Student: The target is a STAS/SEC14 domain-containing protein from Hymenobacter.

Target sequence: MAFLPPHPYAVHYQTQPPLLRGLVLRPLLTLEFTEACEMLLAMAQRYQCSYWLLDGRANESTRPTDVYQWLVKEFLPQVPRALKQIPHVAFVAQASFWDALQTRSYPLSNPALAAPAFHIGWFTEDDDAEAWLNLSRSTPNLVFQ

Starting minibinder: MPSPEDIRYHKALVAIERLPEDERERSIRALVEGKAAARRAGGPDAGFAFKRRRSIDLLDELERRDRRTGRRPPRR

Tutor: Every structure and every effect on binding here is a computed prediction, not a measurement.

Student: How does the candidate with I16E, in the binder's first helix, fare?

Tutor: It underperforms the starting design in silico. I16 rests against the target's L31, whereas with glutamate the binder cannot be placed reliably. A charged group is probably a poor partner for that nonpolar leucine.

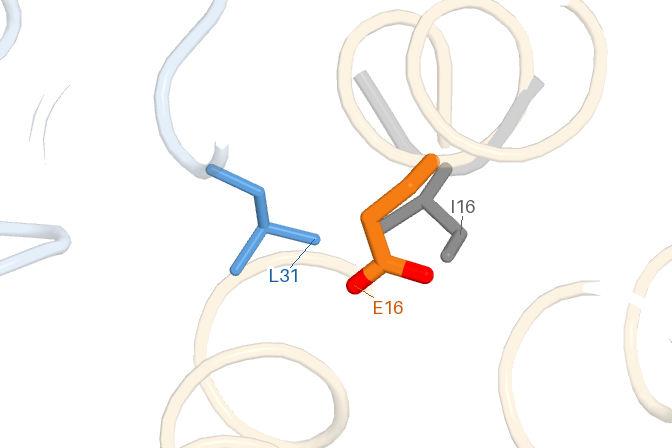
I16E overlaid on the earlier pose beside target L31, with the old side chain gray, the new one orange and target residues blue. Each close-up shows one of several predicted models, with close polar atoms joined by dashes; only those that persist from model to model count as bonds in the text.

Student: What about R24N, in the second helix?

Tutor: Predicted binding is weaker. R24 forms a salt bridge with the target's D66, although it also lies near the like-charged R63. The asparagine version has no dependable pose. Losing the reach and charge needed for D66 may cost more than relieving the repulsion gains.

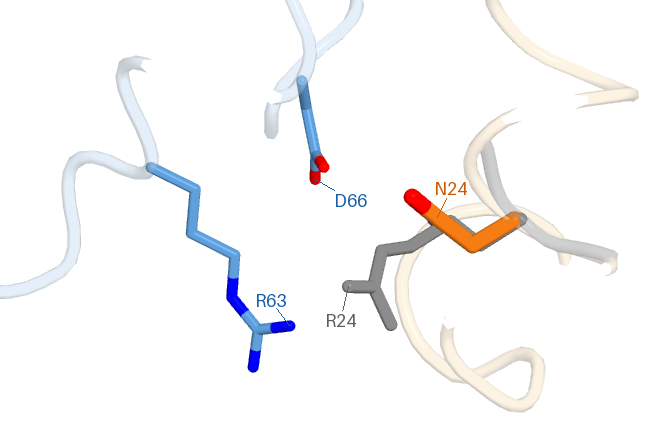
R24N overlaid on the earlier pose, with target R63 and D66.

Student: And V14F, back in the first helix?

Tutor: That replacement is expected to reduce affinity. V14 packs against L29 in a target loop, and with phenylalanine the binder's placement becomes uncertain. Both side chains are nonpolar, so the ring's bulk is the likelier problem.

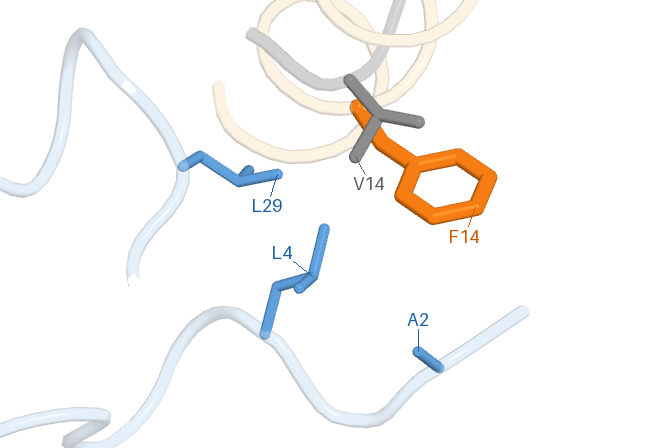
V14F with target A2, L4 and L29.

Student: What does E17L do in that helix?

Tutor: Predicted binding is far weaker. E17 lies against the target's L29 and T30, and hydrogen bonds to both the backbone and side chain of T30. Leucine's side chain cannot make those bonds, and no convincing pose emerges. They probably help fix the helix in place.

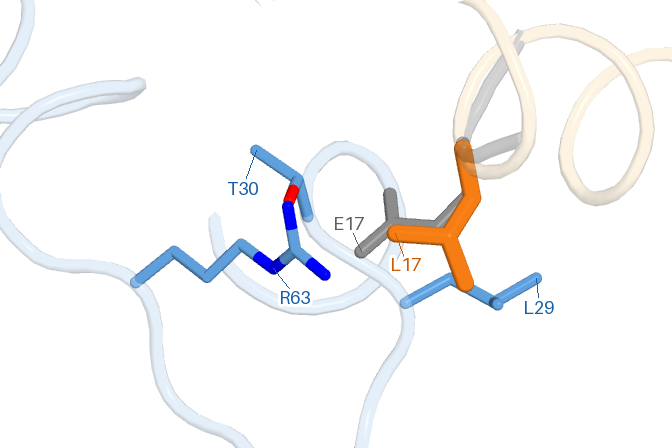
E17L overlaid on the earlier pose, with target L29, T30 and R63.

Student: How about replacing the binder's own L31, in the second helix, with L31A?

Tutor: Predicted binding is essentially unchanged. The binder's leucine only grazes the target's L31, and alanine manages to pack against that residue, so a large side chain seems unnecessary here. The starting design remains the running best.

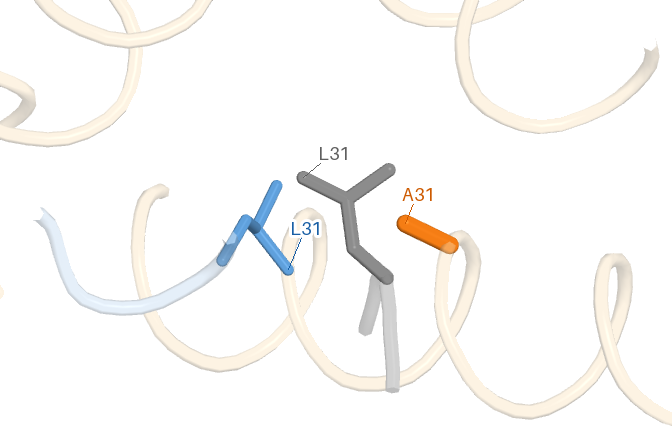
Binder L31A with target L31.

Student: What happens with K11E, in the first helix?

Tutor: This candidate outperforms the start in silico and becomes the running best. Neither lysine nor glutamate keeps a steady contact with the target, so the contacts do not explain the gain. The charge reversal might act indirectly, through the helix or the binder's overall charge.

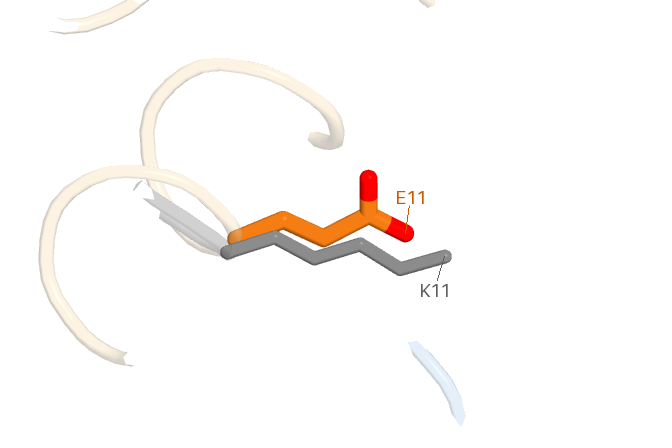
K11E, with no target residue near enough to be drawn.

Student: With K11E in place, how does E17L fare?

Tutor: It underperforms the running best by a wide margin in silico. Glutamate still touches the target's L29 and hydrogen bonds to T30, and leucine again leaves the pose unresolved. Seeing this in both backgrounds strengthens the case that the bonds to T30 matter.

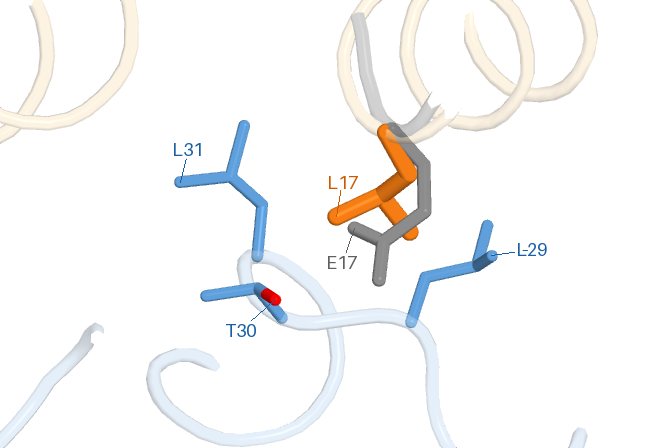
E17L overlaid on the earlier pose, with target L29, T30 and L31.

Student: And I7M, early in the first helix?

Tutor: Predicted binding is weaker. I7 has no lasting contact with the target, while the longer methionine just brushes the target's F3. So faint a contact offers no clear reason for the decline.

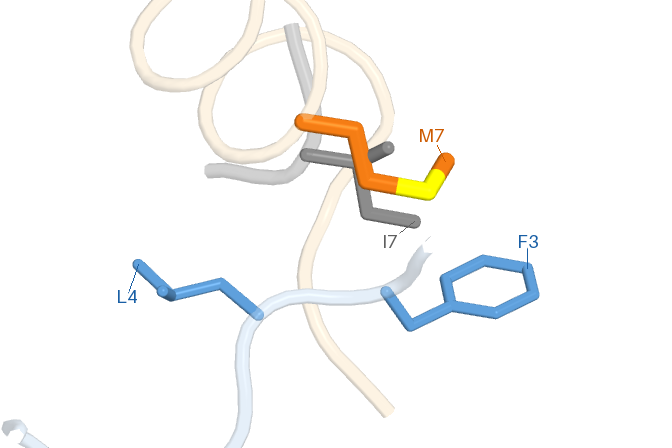
I7M with target F3 and L4.

Student: What comes of K51L, in the third helix?

Tutor: It is expected to enhance affinity greatly, and it joins K11E in the running best. K51 packs on the target's L31 and E35, hydrogen bonds to the L31 backbone and forms a salt bridge with E35. Leucine keeps only the packing on L31. Burying lysine's charge means stripping away water, a cost its polar bonds may not repay here.

The surroundings shift too. The binder's E17 gains a salt bridge with target R63, and the binder's L31 settles against the target's L31. The binder's K35 trades its salt bridge with target E38 for a hydrogen bond to the T34 backbone. Some of the benefit may come from this reseating.

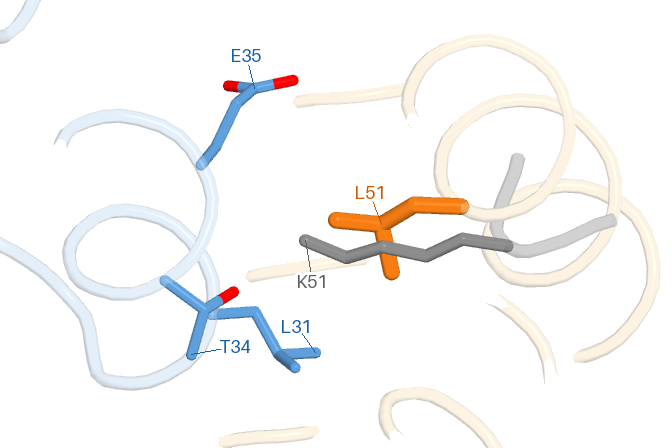
K51L with target L31, T34 and E35.

Student: How does K35Q, in the second helix, compare?

Tutor: Predicted binding is stronger, so it is carried forward with K11E and K51L. At this stage K35 hydrogen bonds to the backbone and side chain of the target's T34; glutamine instead packs against E38. Elsewhere, the binder's E21 forms a salt bridge with target R63, R24 packs on that same arginine, and R39 reaches target L41, while L51 loses touch with target L31. A neutral polar side chain may let the helix sit more comfortably along the target.

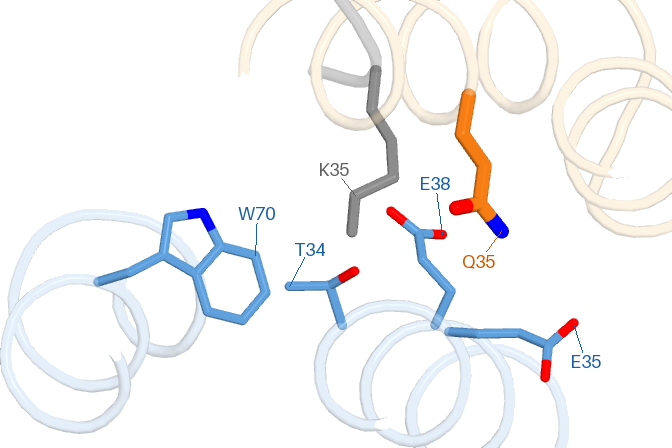
K35Q with target T34, E35, E38 and W70.

Student: What about R39Y, further along that helix?

Tutor: It underperforms the running best in silico. R39 lies along the target's E38 and L41, with a salt bridge to E38 and a hydrogen bond to Q78. Tyrosine packs on L41 and A42 and hydrogen bonds to Q45. Those contacts apparently do not make up for losing E38 and Q78.

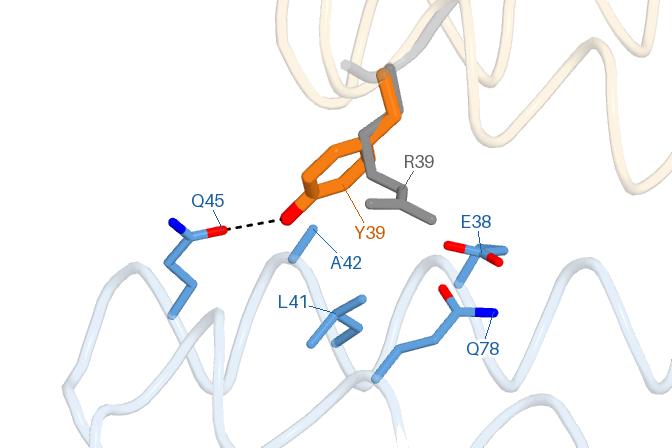
R39Y with target E38, L41, A42, Q45 and Q78.

Student: And F48Y, in the third helix?

Tutor: Predicted binding is much weaker. F48 packs against E35, E38 and M39 on a target helix, but tyrosine retains only E35. The contacts of the binder's E21 and R24 with target R63 also go, as does the packing of R39 on target L41. The added hydroxyl probably does not fit this site and displaces the binder.

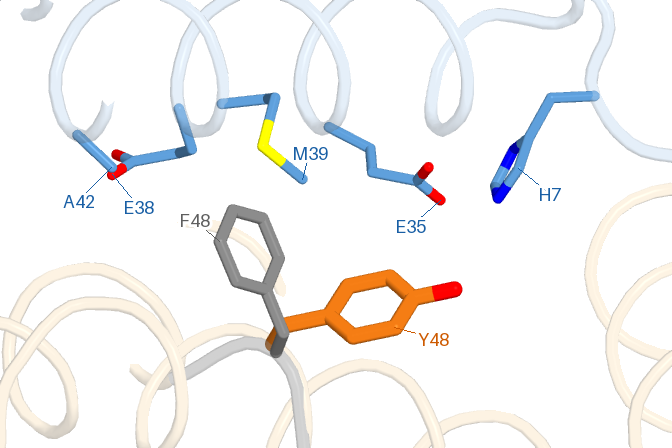
F48Y with target H7, E35, E38, M39 and A42.

Student: What is the result of L13Y, in the first helix?

Tutor: It performs about as well as the running best in silico and is not kept. L13 packs on the target's L31. Tyrosine preserves that, reaches E32 and hydrogen bonds to E35. There seems to be room for a ring, but extra contacts need not mean stronger predicted binding.

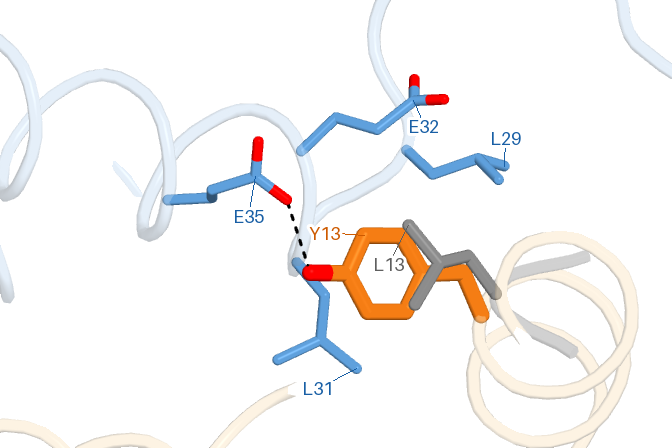
L13Y with target L29, L31, E32 and E35.

Student: How does E17Y fare?

Tutor: It is expected to reduce affinity sharply. Tyrosine keeps glutamate's packing on the target's L29 but not its hydrogen bonds to T30. The binder's I16 also leaves target L31, and R24 loses a hydrogen bond to T30 and moves away from R63. New contacts of the binder's R39 with target Q78 and R40 with target E74 do not compensate. As with leucine, packing seems no substitute for bonding to T30.

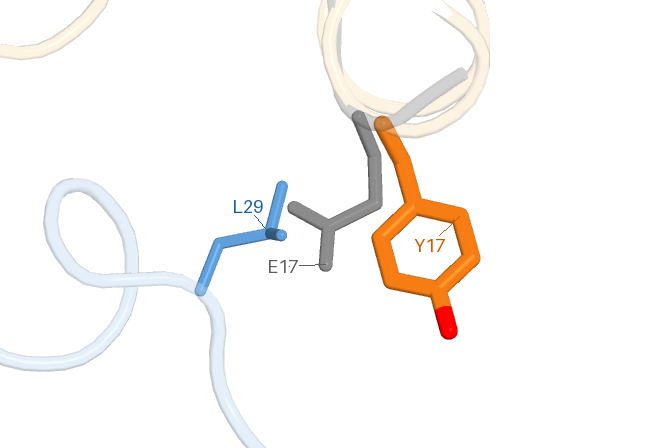
E17Y with target L29, the old binder overlaid on the new pose.

Student: And D6V, near the start of the first helix?

Tutor: Predicted binding stays about level, and D6 is retained. Neither aspartate nor valine engages the target consistently, which fits a position with little role at the interface.

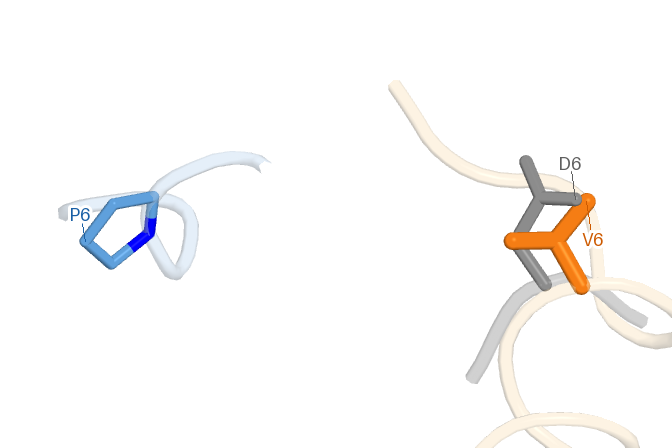
D6V with target P6.

Student: What does L13F do?

Tutor: No appreciable change in affinity is expected, so leucine stays. Phenylalanine maintains leucine's contact with the target's L31 and adds E32. All the side chains tried here cover L31, which may be what this position mainly needs to do.

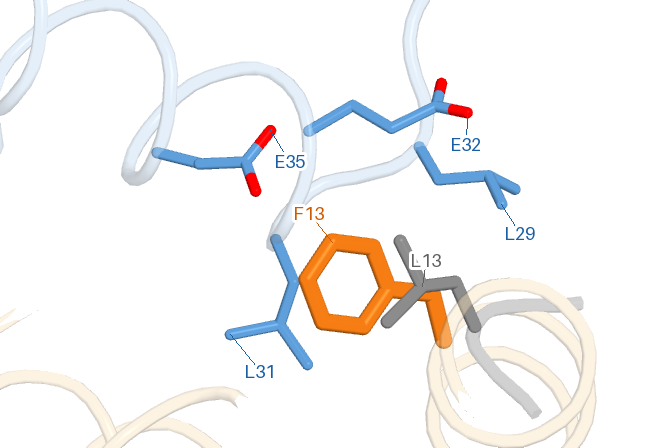
L13F with target L29, L31, E32 and E35.

Student: What about R39N?

Tutor: This candidate underperforms in silico. The short, neutral asparagine only skims the target's E38, giving up arginine's salt bridge, its packing on L41 and its bond to Q78. The binder's R24 regains a salt bridge with target D66, but that appears insufficient.

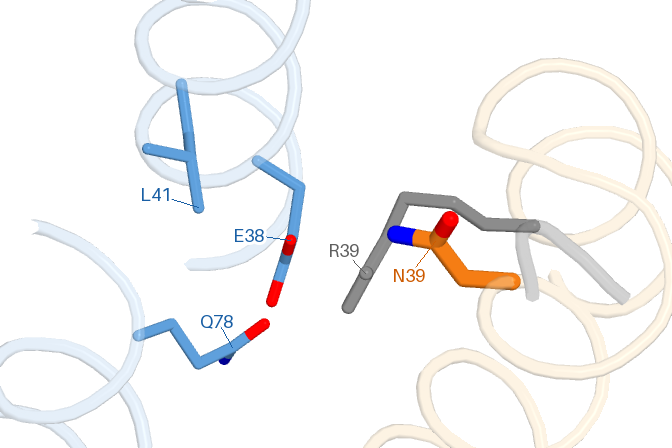
R39N with target E38, L41 and Q78.

Student: And R39H?

Tutor: Predicted binding is weaker than for the running best. Histidine makes only glancing contact with the target's E38 and Q45. Like tyrosine and asparagine, it neither pairs with E38 nor bonds to Q78, suggesting that arginine's length and positive charge both count.

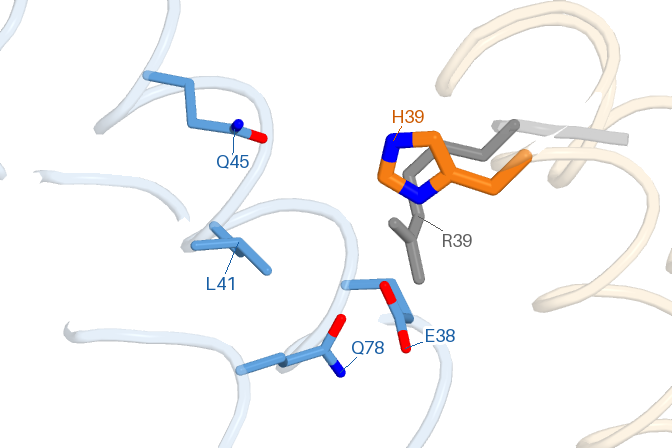
R39H with target E38, L41, Q45 and Q78.

Student: Which design comes out best overall?

Tutor: The one carrying K11E, K35Q and K51L. Its predicted binding is far stronger than the starting design's, and its interface is modelled with confidence.

Final sequence: MPSPEDIRYHEALVAIERLPEDERERSIRALVEGQAAARRAGGPDAGFAFLRRRSIDLLDELERRDRRTGRRPPRR

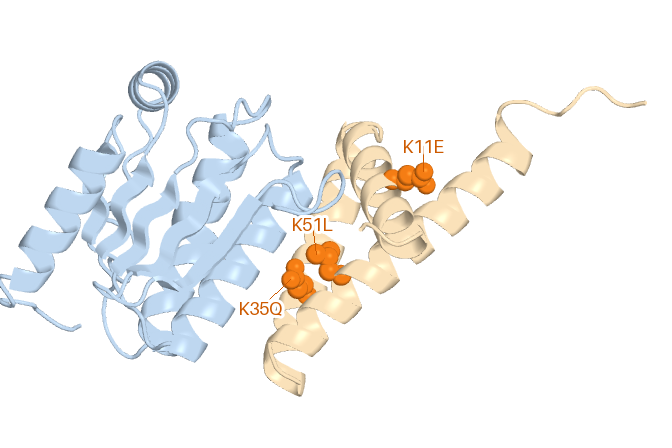
The whole final complex, with the target pale blue, the binder pale orange and the side chains that differ from the start as orange spheres.

Student: What does this target want from a binder?

Tutor: The predictions favor nonpolar cover for the target's L29 and L31, held in place by specific polar contacts. On the binder, that means isoleucine over glutamate at 16, valine over phenylalanine at 14, and leucine or an aromatic ring at 13. Glutamate at 17 appears especially important for hydrogen bonding to target T30, and arginine is preferred to asparagine at 24.

Along the target helix bearing E35 and E38, the predictions favor phenylalanine at binder position 48 and arginine at 39, which spans target E38, L41 and Q78. Yet an acidic surface does not call for positive charge everywhere. Glutamine beats lysine at binder position 35, as does leucine at 51, where it ends up against target E35. Glutamate at 11 is also favored, without a contact to explain it.

The replacements to avoid most, on these predictions, are those that remove the hydrogen bonds at binder position 17 or add a hydroxyl to the ring at 48, along with those that give up the arginine at 39.